# Reshaping a nanobody against a PRC-barrel protein

The target was a PRC-barrel domain containing protein from Halobacteria.

Target sequence: MPELTEDDVANAVVDGEGNRIGIVADVEDGTAYVDPADDLAGPLKTKLDWGADTKDTYPLRNDAIADVTDDEVRLRDEYVGH

Starting nanobody, numbered sequentially along the chain: QWQLVESGGGLVQAGGSLRLSCTASGFTFSRFPIGWYRQTAGNEREWVAFIKPGGRENYADSVKGRFTISRDNAKNTVYLQMNSLKPEDTAVYYCAAIDTSTRGGYMSQFYWGQGTPVTVSS

In silico complex, binder last:
């Protein structure tokens, strides 16, 4: 799996159903930090361990990523909002 | 030194349209992601749309199909065309640029404009 770089900042994060759930706000040491959409479903937050808190950005585990394209970070099929 | 200045906000009826502009100075505009966030009172800013240096566009699902981001590199300006506006689009809209050249540490550095208010009446 290709390591994420700063070229992936501003990629949309897309869940297993094709919904755009956030945007990559930063990449540190190959890890994307995601600014989630306000309407992100609770079950998907739980699956991603984007839990209790609030506001800033959340690290996206690399094992949740199925594919990285020029403009998207696509999550594995099991990461869905239900 | 990076500066972003928004314009084009105002009052519009639901179903109407507005075009926001953001003019940038102090950096090589085309090398960085640039786009729009919005904020309602008492809430965090939420991303709306971004355009990447290569020209790829990303939109939040809440605005996809209604808003279009575009860039004029010769004028150092990014635009947000907002169509089919709804009352829930009411917010202060902020232009944002992300300095991806900053090495690691904490977070990529965001640069923000002053905001331009948009009110969509029902």
């Amino acid at each position: 799996m290709p390591e994420l770089t700063e070229d992936d900042v501003a990629n949309a994060v897309v869940d297993g159903e094709g919904n755009r759930i956030g945007i990559v706000a930063d990449v540190e040491d190959g890890t994307a930090y995601v600014d989630p959409a306000d309407d992100l479903a609770g079950p998907l937050k739980t699956k991603l361990d984007w839990g209790a808190d609030t506001k800033d950005t959340y690290p996206l585990r690399n094992d949740a990523i199925a594919d990285v394209t020029d403009d998207e970070v696509r999550l594995r099929d099991e990461y869905v909002g239900h | 030194q990076w500066q972003l200045v928004e314009s084009g906000g105002g009052l519009v009826q639901a179903g109407g349209s507005l075009r926001l502009s953001c003019t940038a100075s102090g950096f090589t505009f085309s090398r960085f992601p640039i786009g729009w966030y919005r904020q309602t009172a008492g809430n965090e800013r939420e991303w709306v749309a971004f355009i990447k240096p290569g020209g790829r566009e990303n939109y939040a699902d809440s605005v996809k199909g209604r808003f279009t981001i575009s860039r004029d590199n010769a004028k150092n300006t990014v635009y947000l065309q907002m169509n089919s506006l709804k009352p829930e689009d009411t917010a202060v809209y902020y232009c944002a640029a992300i300095d991806t050249s900053t090495r690691g540490g904490y977070m990529s550095q965001f640069y923000w404009g002053q905001g331009t208010p948009v009110t969509v009446s029902s």

Every structure and every shift in binding described here was computed, and none was measured.

## CDR2 and the strand at target Ala10

We began with two changes in the binder's CDR2, Asn58→Arg and Tyr59→Asp. After them, the binder showed a predicted loss in affinity relative to the starting sequence, our baseline. Asn58 had hydrogen-bonded to the backbone of target Ala10, and Tyr59 had grazed target Arg20. The variant could not be placed reliably on the target, and we could not assign the loss to either change alone.

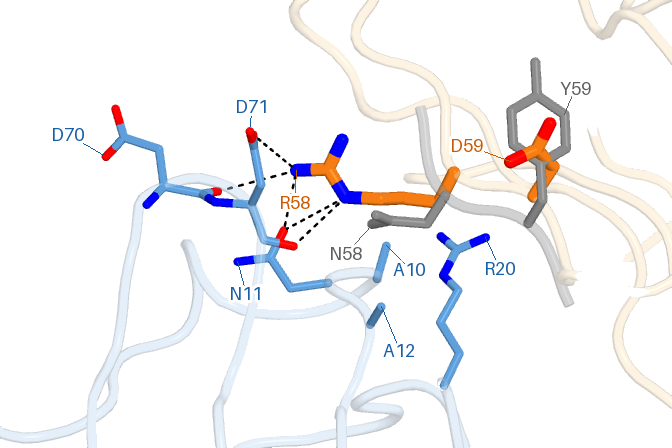
Asn58→Arg and Tyr59→Asp, with old side chains in gray, new ones in orange, and target residues, including Ala10 and Arg20, in blue. The close-ups each come from a single predicted structure, whose polar contacts are dashed; some don't hold up in repeat predictions, and the text doesn't count them.

Next came Lys52→Ala, in the same loop. This design seemed, by prediction, to bind less strongly than the baseline. The lysine had made hydrogen bonds to target Asn11 and to the backbones of target Asp7 and Asp70. Alanine has neither the reach nor the amino group for that, which may explain why no dependable binding position emerged.

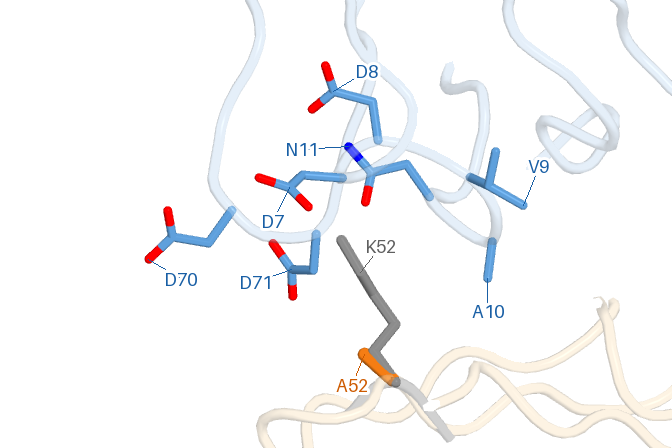
Lys52→Ala, laid onto the earlier design's pose, among target Asp7, Ala10, Asn11 and Asp70.

## CDR3 beside target Glu28

In the binder's CDR3, the likely effect of Gly105→Arg was that predicted binding got neither stronger nor weaker. Glycine had only brushed target Glu28, and arginine did the same. You might expect opposite charges to pair up, but no salt bridge appeared, and the baseline kept its glycine.

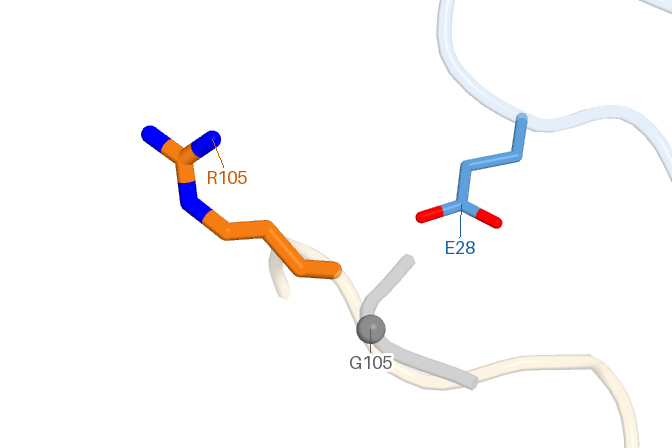
Gly105→Arg beside target Glu28.

## The patch at target Ala10 and Ile23

Back in CDR2, when Phe50→Leu was engineered into the binder, the target was predicted to find it a far looser partner. Phenylalanine had rested against target Ala10 and Ile23, whereas the leucine design had no convincing fit. Leucine is hydrophobic too, so the patch probably depended on the size and flat face of the ring.

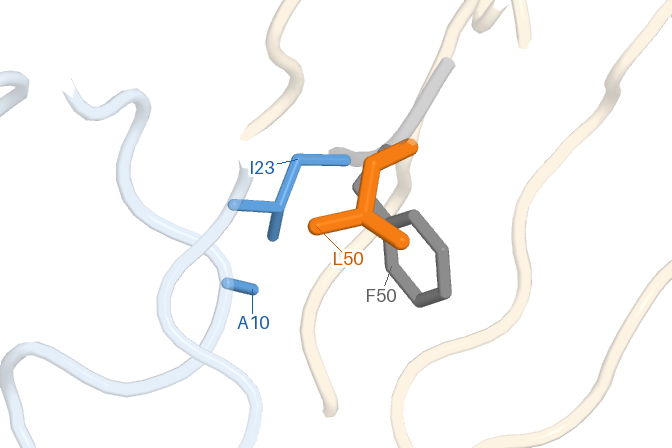
Phe50→Leu with target Ala10 and Ile23.

Once Phe50→Leu was combined with Asn58→Ile, binding was expected to decrease sharply relative to the baseline. This design gave up both the ring and the amide that had bonded to target Ala10, and its position on the target was uncertain. Since leucine alone had already cost so much, we learned little about isoleucine.

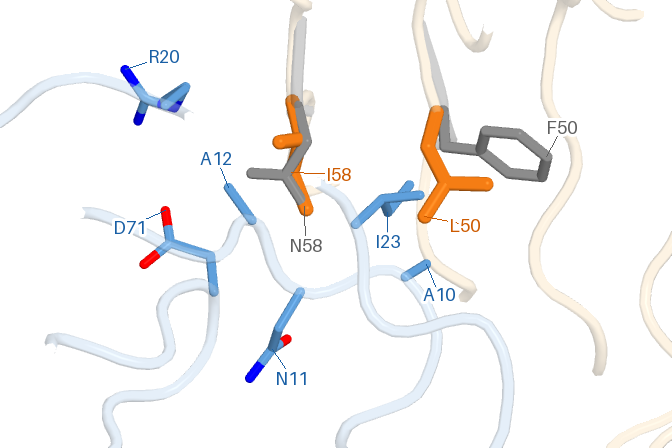
Phe50→Leu and Asn58→Ile, laid onto the earlier design's pose, near target Ala10, Asn11, Ala12 and Ile23.

## The acidic pair, target Asp70 and Asp71

The next design joined Arg56→Lys in CDR2 with Tyr106→Gln in CDR3. Against the baseline, the advantage in predicted binding went to the variant. Arginine had formed salt bridges with target Asp70 and Asp71; lysine lay against both without those bridges, though it kept a positive charge nearby. Glutamine, like the tyrosine before it, only skimmed target Asp26 and Glu28. These contacts did not explain the gain, and neither change could take the credit alone. Both entered the baseline.

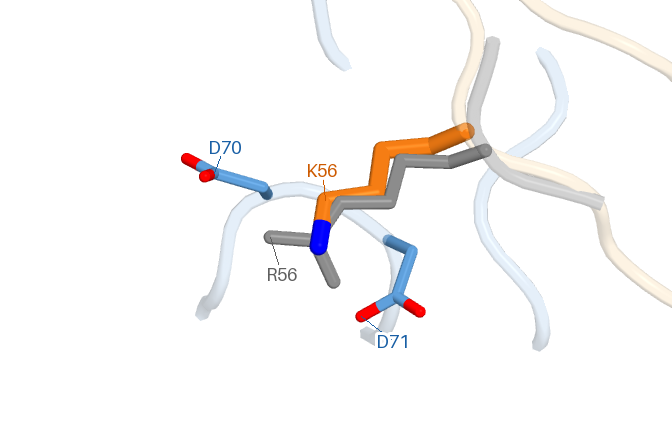
Arg56→Lys beside target Asp70 and Asp71.

## The nonpolar surface at target Val9, Ala10 and Ile23

After Thr100→Ile and Gly105→Ala, both in CDR3, the binder showed a loss in computed affinity relative to that new baseline. Isoleucine sat against target Val9 just as threonine had, while alanine lost glycine's light touch on target Glu28. Elsewhere, binder Asp61 picked up contact with target Asn19. Nothing here clearly accounted for the loss, although bulkier residues may have suited the loop's shape less well.

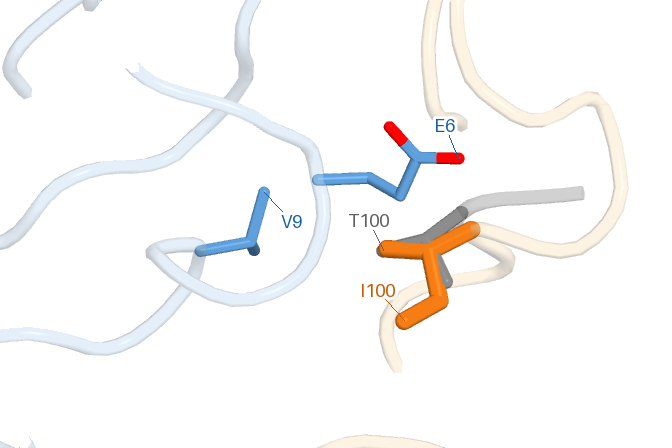
Thr100→Ile near target Glu6 and Val9.

Then came Phe50→Ile in CDR2. In the prediction, this design seemed to bind far less strongly than the baseline. Where the ring had covered target Ala10 and Ile23, isoleucine yielded no trustworthy arrangement. As with leucine, a shorter, branched hydrocarbon was apparently a poor substitute for an aromatic surface.

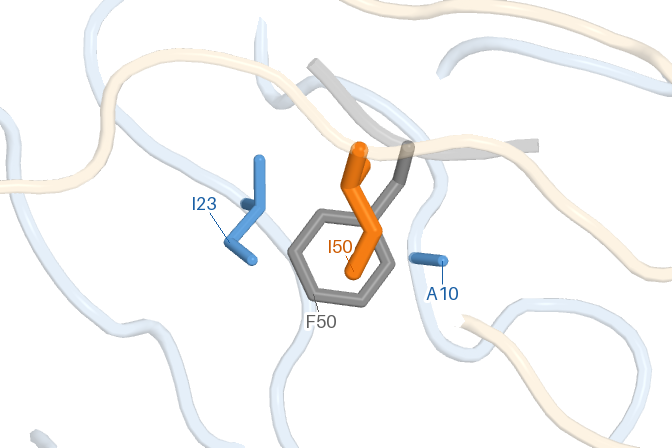
Phe50→Ile with target Ala10 and Ile23.

## CDR3 along target Asp26 and Glu28

The likely effect of Gln109→Asn, which shortened a CDR3 side chain by one carbon, was that modelled binding got stronger. Glutamine had made no consistent contact, and asparagine only grazed target Ala25 and Asp26. The larger differences lay along the loop. Binder Arg103 now lay against target Glu28 and formed a salt bridge with it, and the backbone of binder Gly104 hydrogen-bonded to target Asp26. In exchange, that aspartate lost its packing with binder Met107 and its hydrogen bonds with binder Ser108. The gain therefore seemed indirect, a resettling of CDR3 on this acidic strand. Asn109 was carried forward.

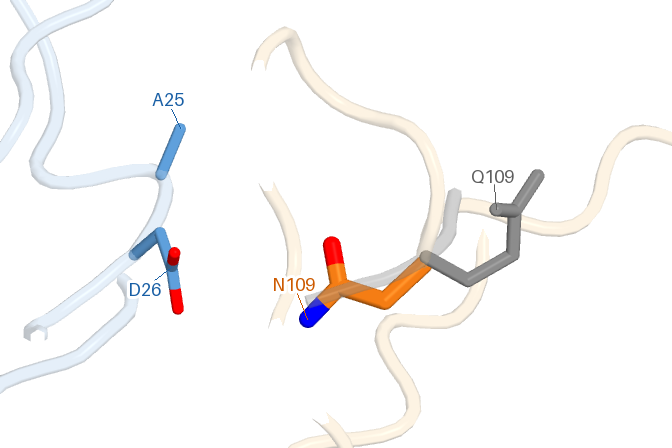
Gln109→Asn beside target Ala25 and Asp26.

With Gly104→Leu built into the same loop, the target was predicted to find the binder a looser partner. In the baseline, the glycine backbone hydrogen-bonded to target Asp26 and Glu28; leucine scarcely reached Asp26. Binder Arg103 also lost its packing against target Glu28, and binder Gln106 lost its packing against target Asp56 and its bond to the backbone of target Thr57. Having no side chain probably let glycine bring the loop close.

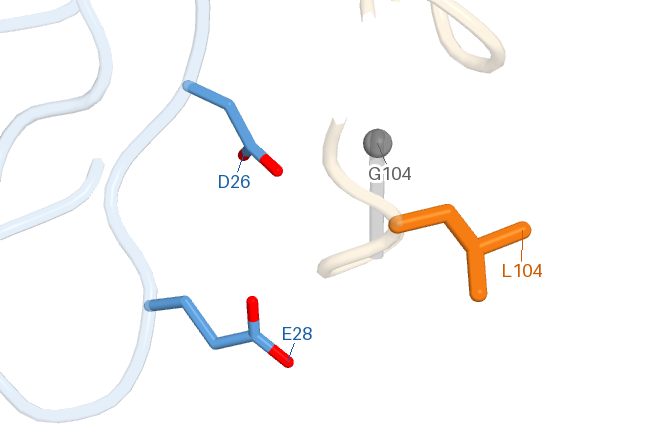
Gly104→Leu beside target Asp26 and Glu28.

## CDR3 against target Asp35, Asp56 and Thr57

Once Lys56→Arg in CDR2 and Met107→Arg in CDR3 were introduced together, binding was expected to decrease relative to the baseline. Binder position 56 stayed against target Asp70 and Asp71. Methionine had nestled against target Asp35, Asp56 and Thr57; Arg107 formed salt bridges with both aspartates and still leaned on Asp56 and Thr57. However, binder Gln106 lost its hydrogen bonds to target Thr57. Perhaps the new charge pairs did not repay that loss and the cost of shedding water, but the paired changes left the cause open.

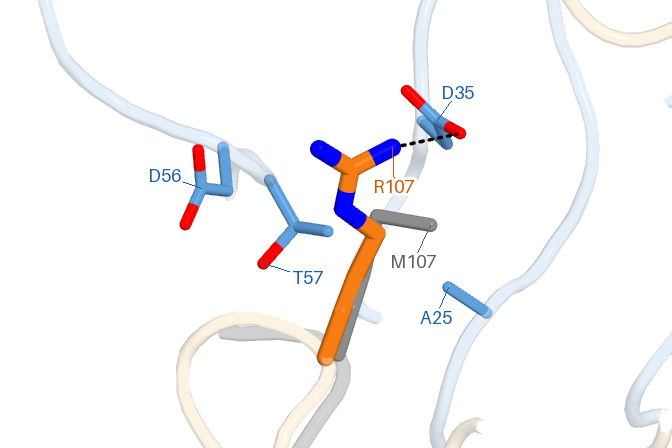
Met107→Arg among target Ala25, Asp35, Asp56 and Thr57.

When Met107→Gly was set against the baseline, the advantage in computed binding went to the baseline. Methionine's packing with target Asp35, Asp56 and Thr57 shrank to a faint touch on Asp56, and binder Gln106 lost hydrogen bonds to target Asp56 and Thr57. The long, uncharged side chain plausibly both filled this site and steadied its neighbour.

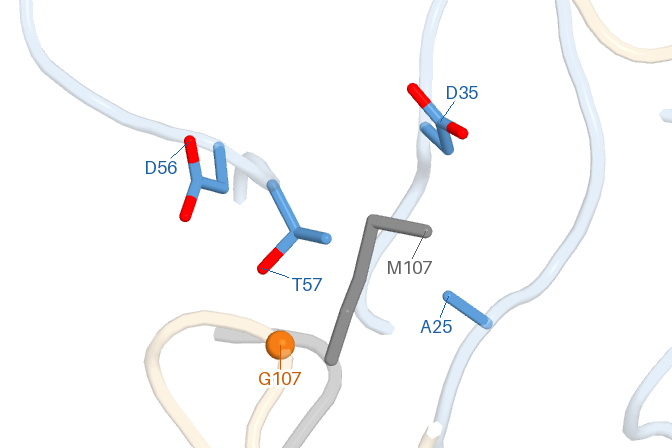
Met107→Gly among target Ala25, Asp35, Asp56 and Thr57.

## CDR2 at target Ala12

After Asn58→Val in CDR2, the binder showed a predicted gain in affinity over the baseline. By this stage, asparagine had been hydrogen-bonding to the backbones of target Ala10 and Asp71 and touching target Asn11, Ala12 and Asp71. Valine simply rested on target Ala12, while the backbone of binder Tyr59 gained a hydrogen bond to target Arg20. Why might fewer contacts serve better? An amide must give up bonds to water in order to bond to a protein, so a compact nonpolar contact plus the neighbouring backbone bond may have been the better trade. Val58 joined the baseline.

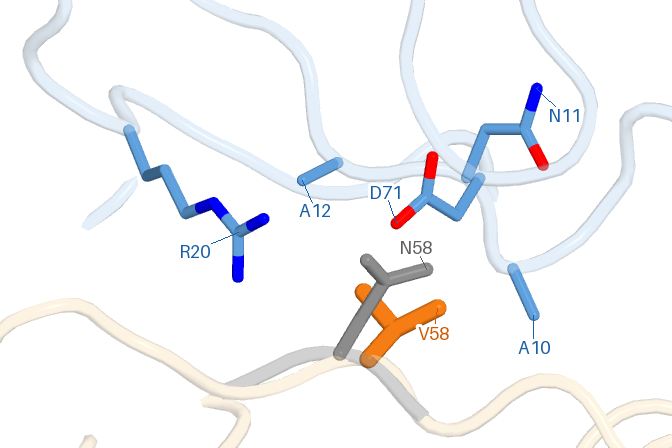
Asn58→Val with target Ala10, Asn11, Ala12, Arg20 and Asp71.

## CDR1 and CDR2 around target Ala10

Another design paired Pro33→Leu in CDR1 with Met107→Ser in CDR3. As modelled, it seemed to bind far less strongly than the baseline. Proline had sat against target Ala10, and methionine against target Asp35, Asp56 and Thr57. With both replaced, no reliable complex emerged, and we could not divide the loss between the two sites.

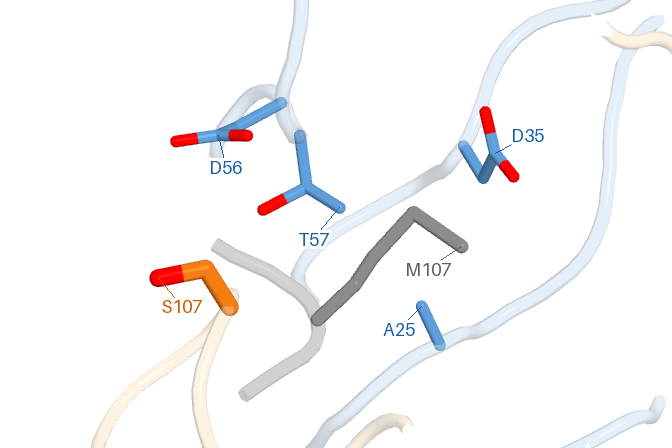
Met107→Ser near target Ala25, Asp35, Asp56 and Thr57.

The likely effect of Pro33→Val on its own was that predicted binding got much weaker. Proline had met target Ala10, but the valine design could not be positioned with any certainty. The two residues are similar in size and both nonpolar, which suggested that proline's closed ring, or its restraint on the backbone, was what mattered.

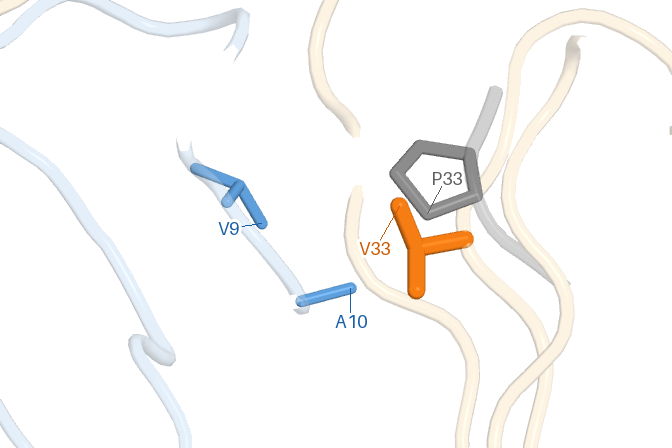
Pro33→Val beside target Val9 and Ala10.

When Val58→Ile was engineered into CDR2, the target was expected to find the binder a looser partner. Valine had rested only on target Ala12, whereas isoleucine also reached target Ala10, Asn11 and Asp71. In the binder's framework, Trp47 gained contact with target Arg20, and Glu46 lost its packing with target Asp38. The extra carbon may have crowded the site and nudged the binder aside.

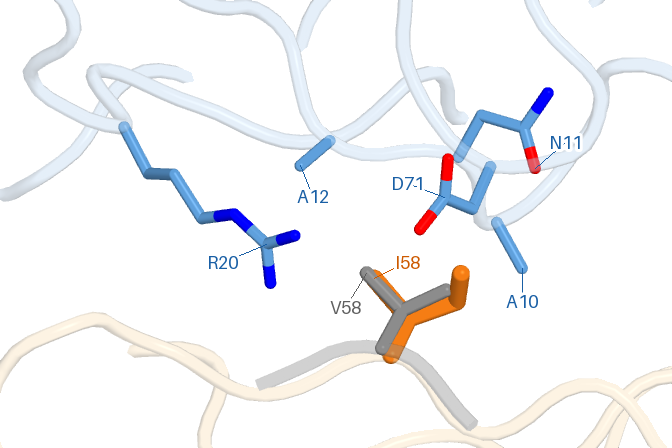
Val58→Ile with target Ala10, Asn11, Ala12, Arg20 and Asp71.

Once Phe50→Met and Tyr59→Gln were made together in CDR2, binding was expected to fall steeply relative to the baseline. Yet methionine still lay against target Ala10 and Ile23, and glutamine kept the backbone hydrogen bond to target Arg20, so the contacts offered no explanation. Loss of the ring at binder position 50 would fit the earlier designs, although the change at 59 could also have contributed.

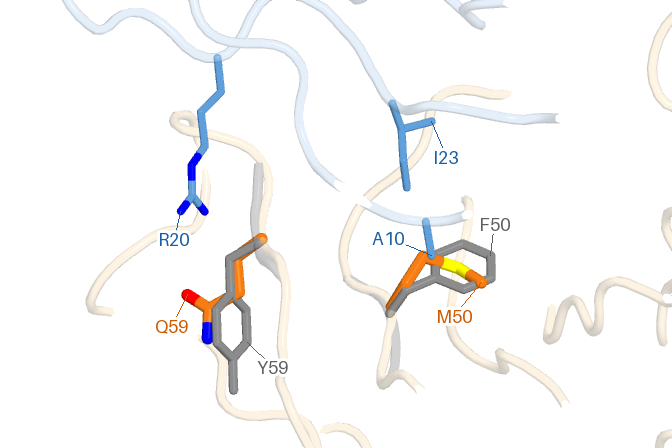
Phe50→Met and Tyr59→Gln with target Ala10, Arg20 and Ile23.

With Pro33→Met in CDR1 set against the baseline, the predicted advantage in binding lay with the baseline by a wide margin. Proline's contact with target Ala10 gave way to a complex too uncertain to interpret. A long, flexible side chain had fared much like a short, branched one, again pointing to proline's particular shape.

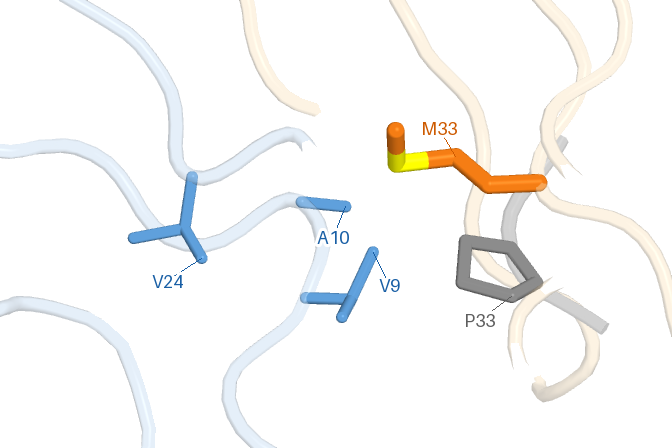
Pro33→Met near target Val9, Ala10 and Val24.

## The interface as a whole

The best design overall carried Arg56→Lys, Asn58→Val, Tyr106→Gln and Gln109→Asn. It was predicted to bind far better than the starting nanobody, with moderate confidence in the modelled interface.

Its sequence was: QWQLVESGGGLVQAGGSLRLSCTASGFTFSRFPIGWYRQTAGNEREWVAFIKPGGKEVYADSVKGRFTISRDNAKNTVYLQMNSLKPEDTAVYYCAAIDTSTRGGQMSNFYWGQGTPVTVSS

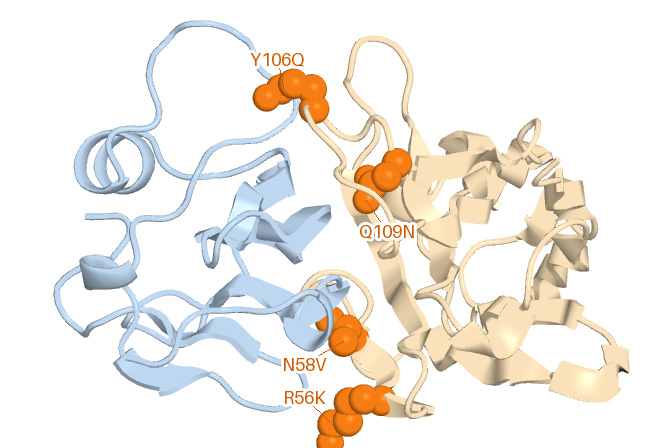
The whole final complex, with the target in pale blue, the binder in pale orange, and side chains that differ from the start as orange spheres.

So what did this target want from a binder? The predictions favored a closely fitted nonpolar centre, with the binder's Pro33 on target Ala10 and its aromatic Phe50 across target Ala10 and Ile23. Every design that replaced either fared far worse. Beside them, the preference was for a long hydrogen-bond donor, lysine, at binder position 52 and a compact valine at 58. Binder Trp47 on target Gly22 and Ile23, and binder Ile98 on target Val9, extended this surface, though neither was varied.

Around that centre, the predictions favored meeting the target's acidic residues with well-placed groups: binder Lys56 against target Asp70 and Asp71, binder Arg103 paired with target Glu28 and Asp29, and the bare backbone of binder Gly104 against target Asp26 and Glu28. Binder Gln106 supplied hydrogen bonds and Met107 uncharged bulk at target Asp56 and Thr57, while the short Asn109 appeared to help seat the binder's loop. The binder's Lys56 and Gln106 were supported only as a pair.

The predictions argued against aliphatic substitutes for the binder's Phe50, replacing Pro33, trimming Lys52 or Met107, and enlarging Gly104 or Val58. Nor did they reward simply adding arginine near an acidic residue: on this target, fit appeared to count for more than extra charge or extra contact.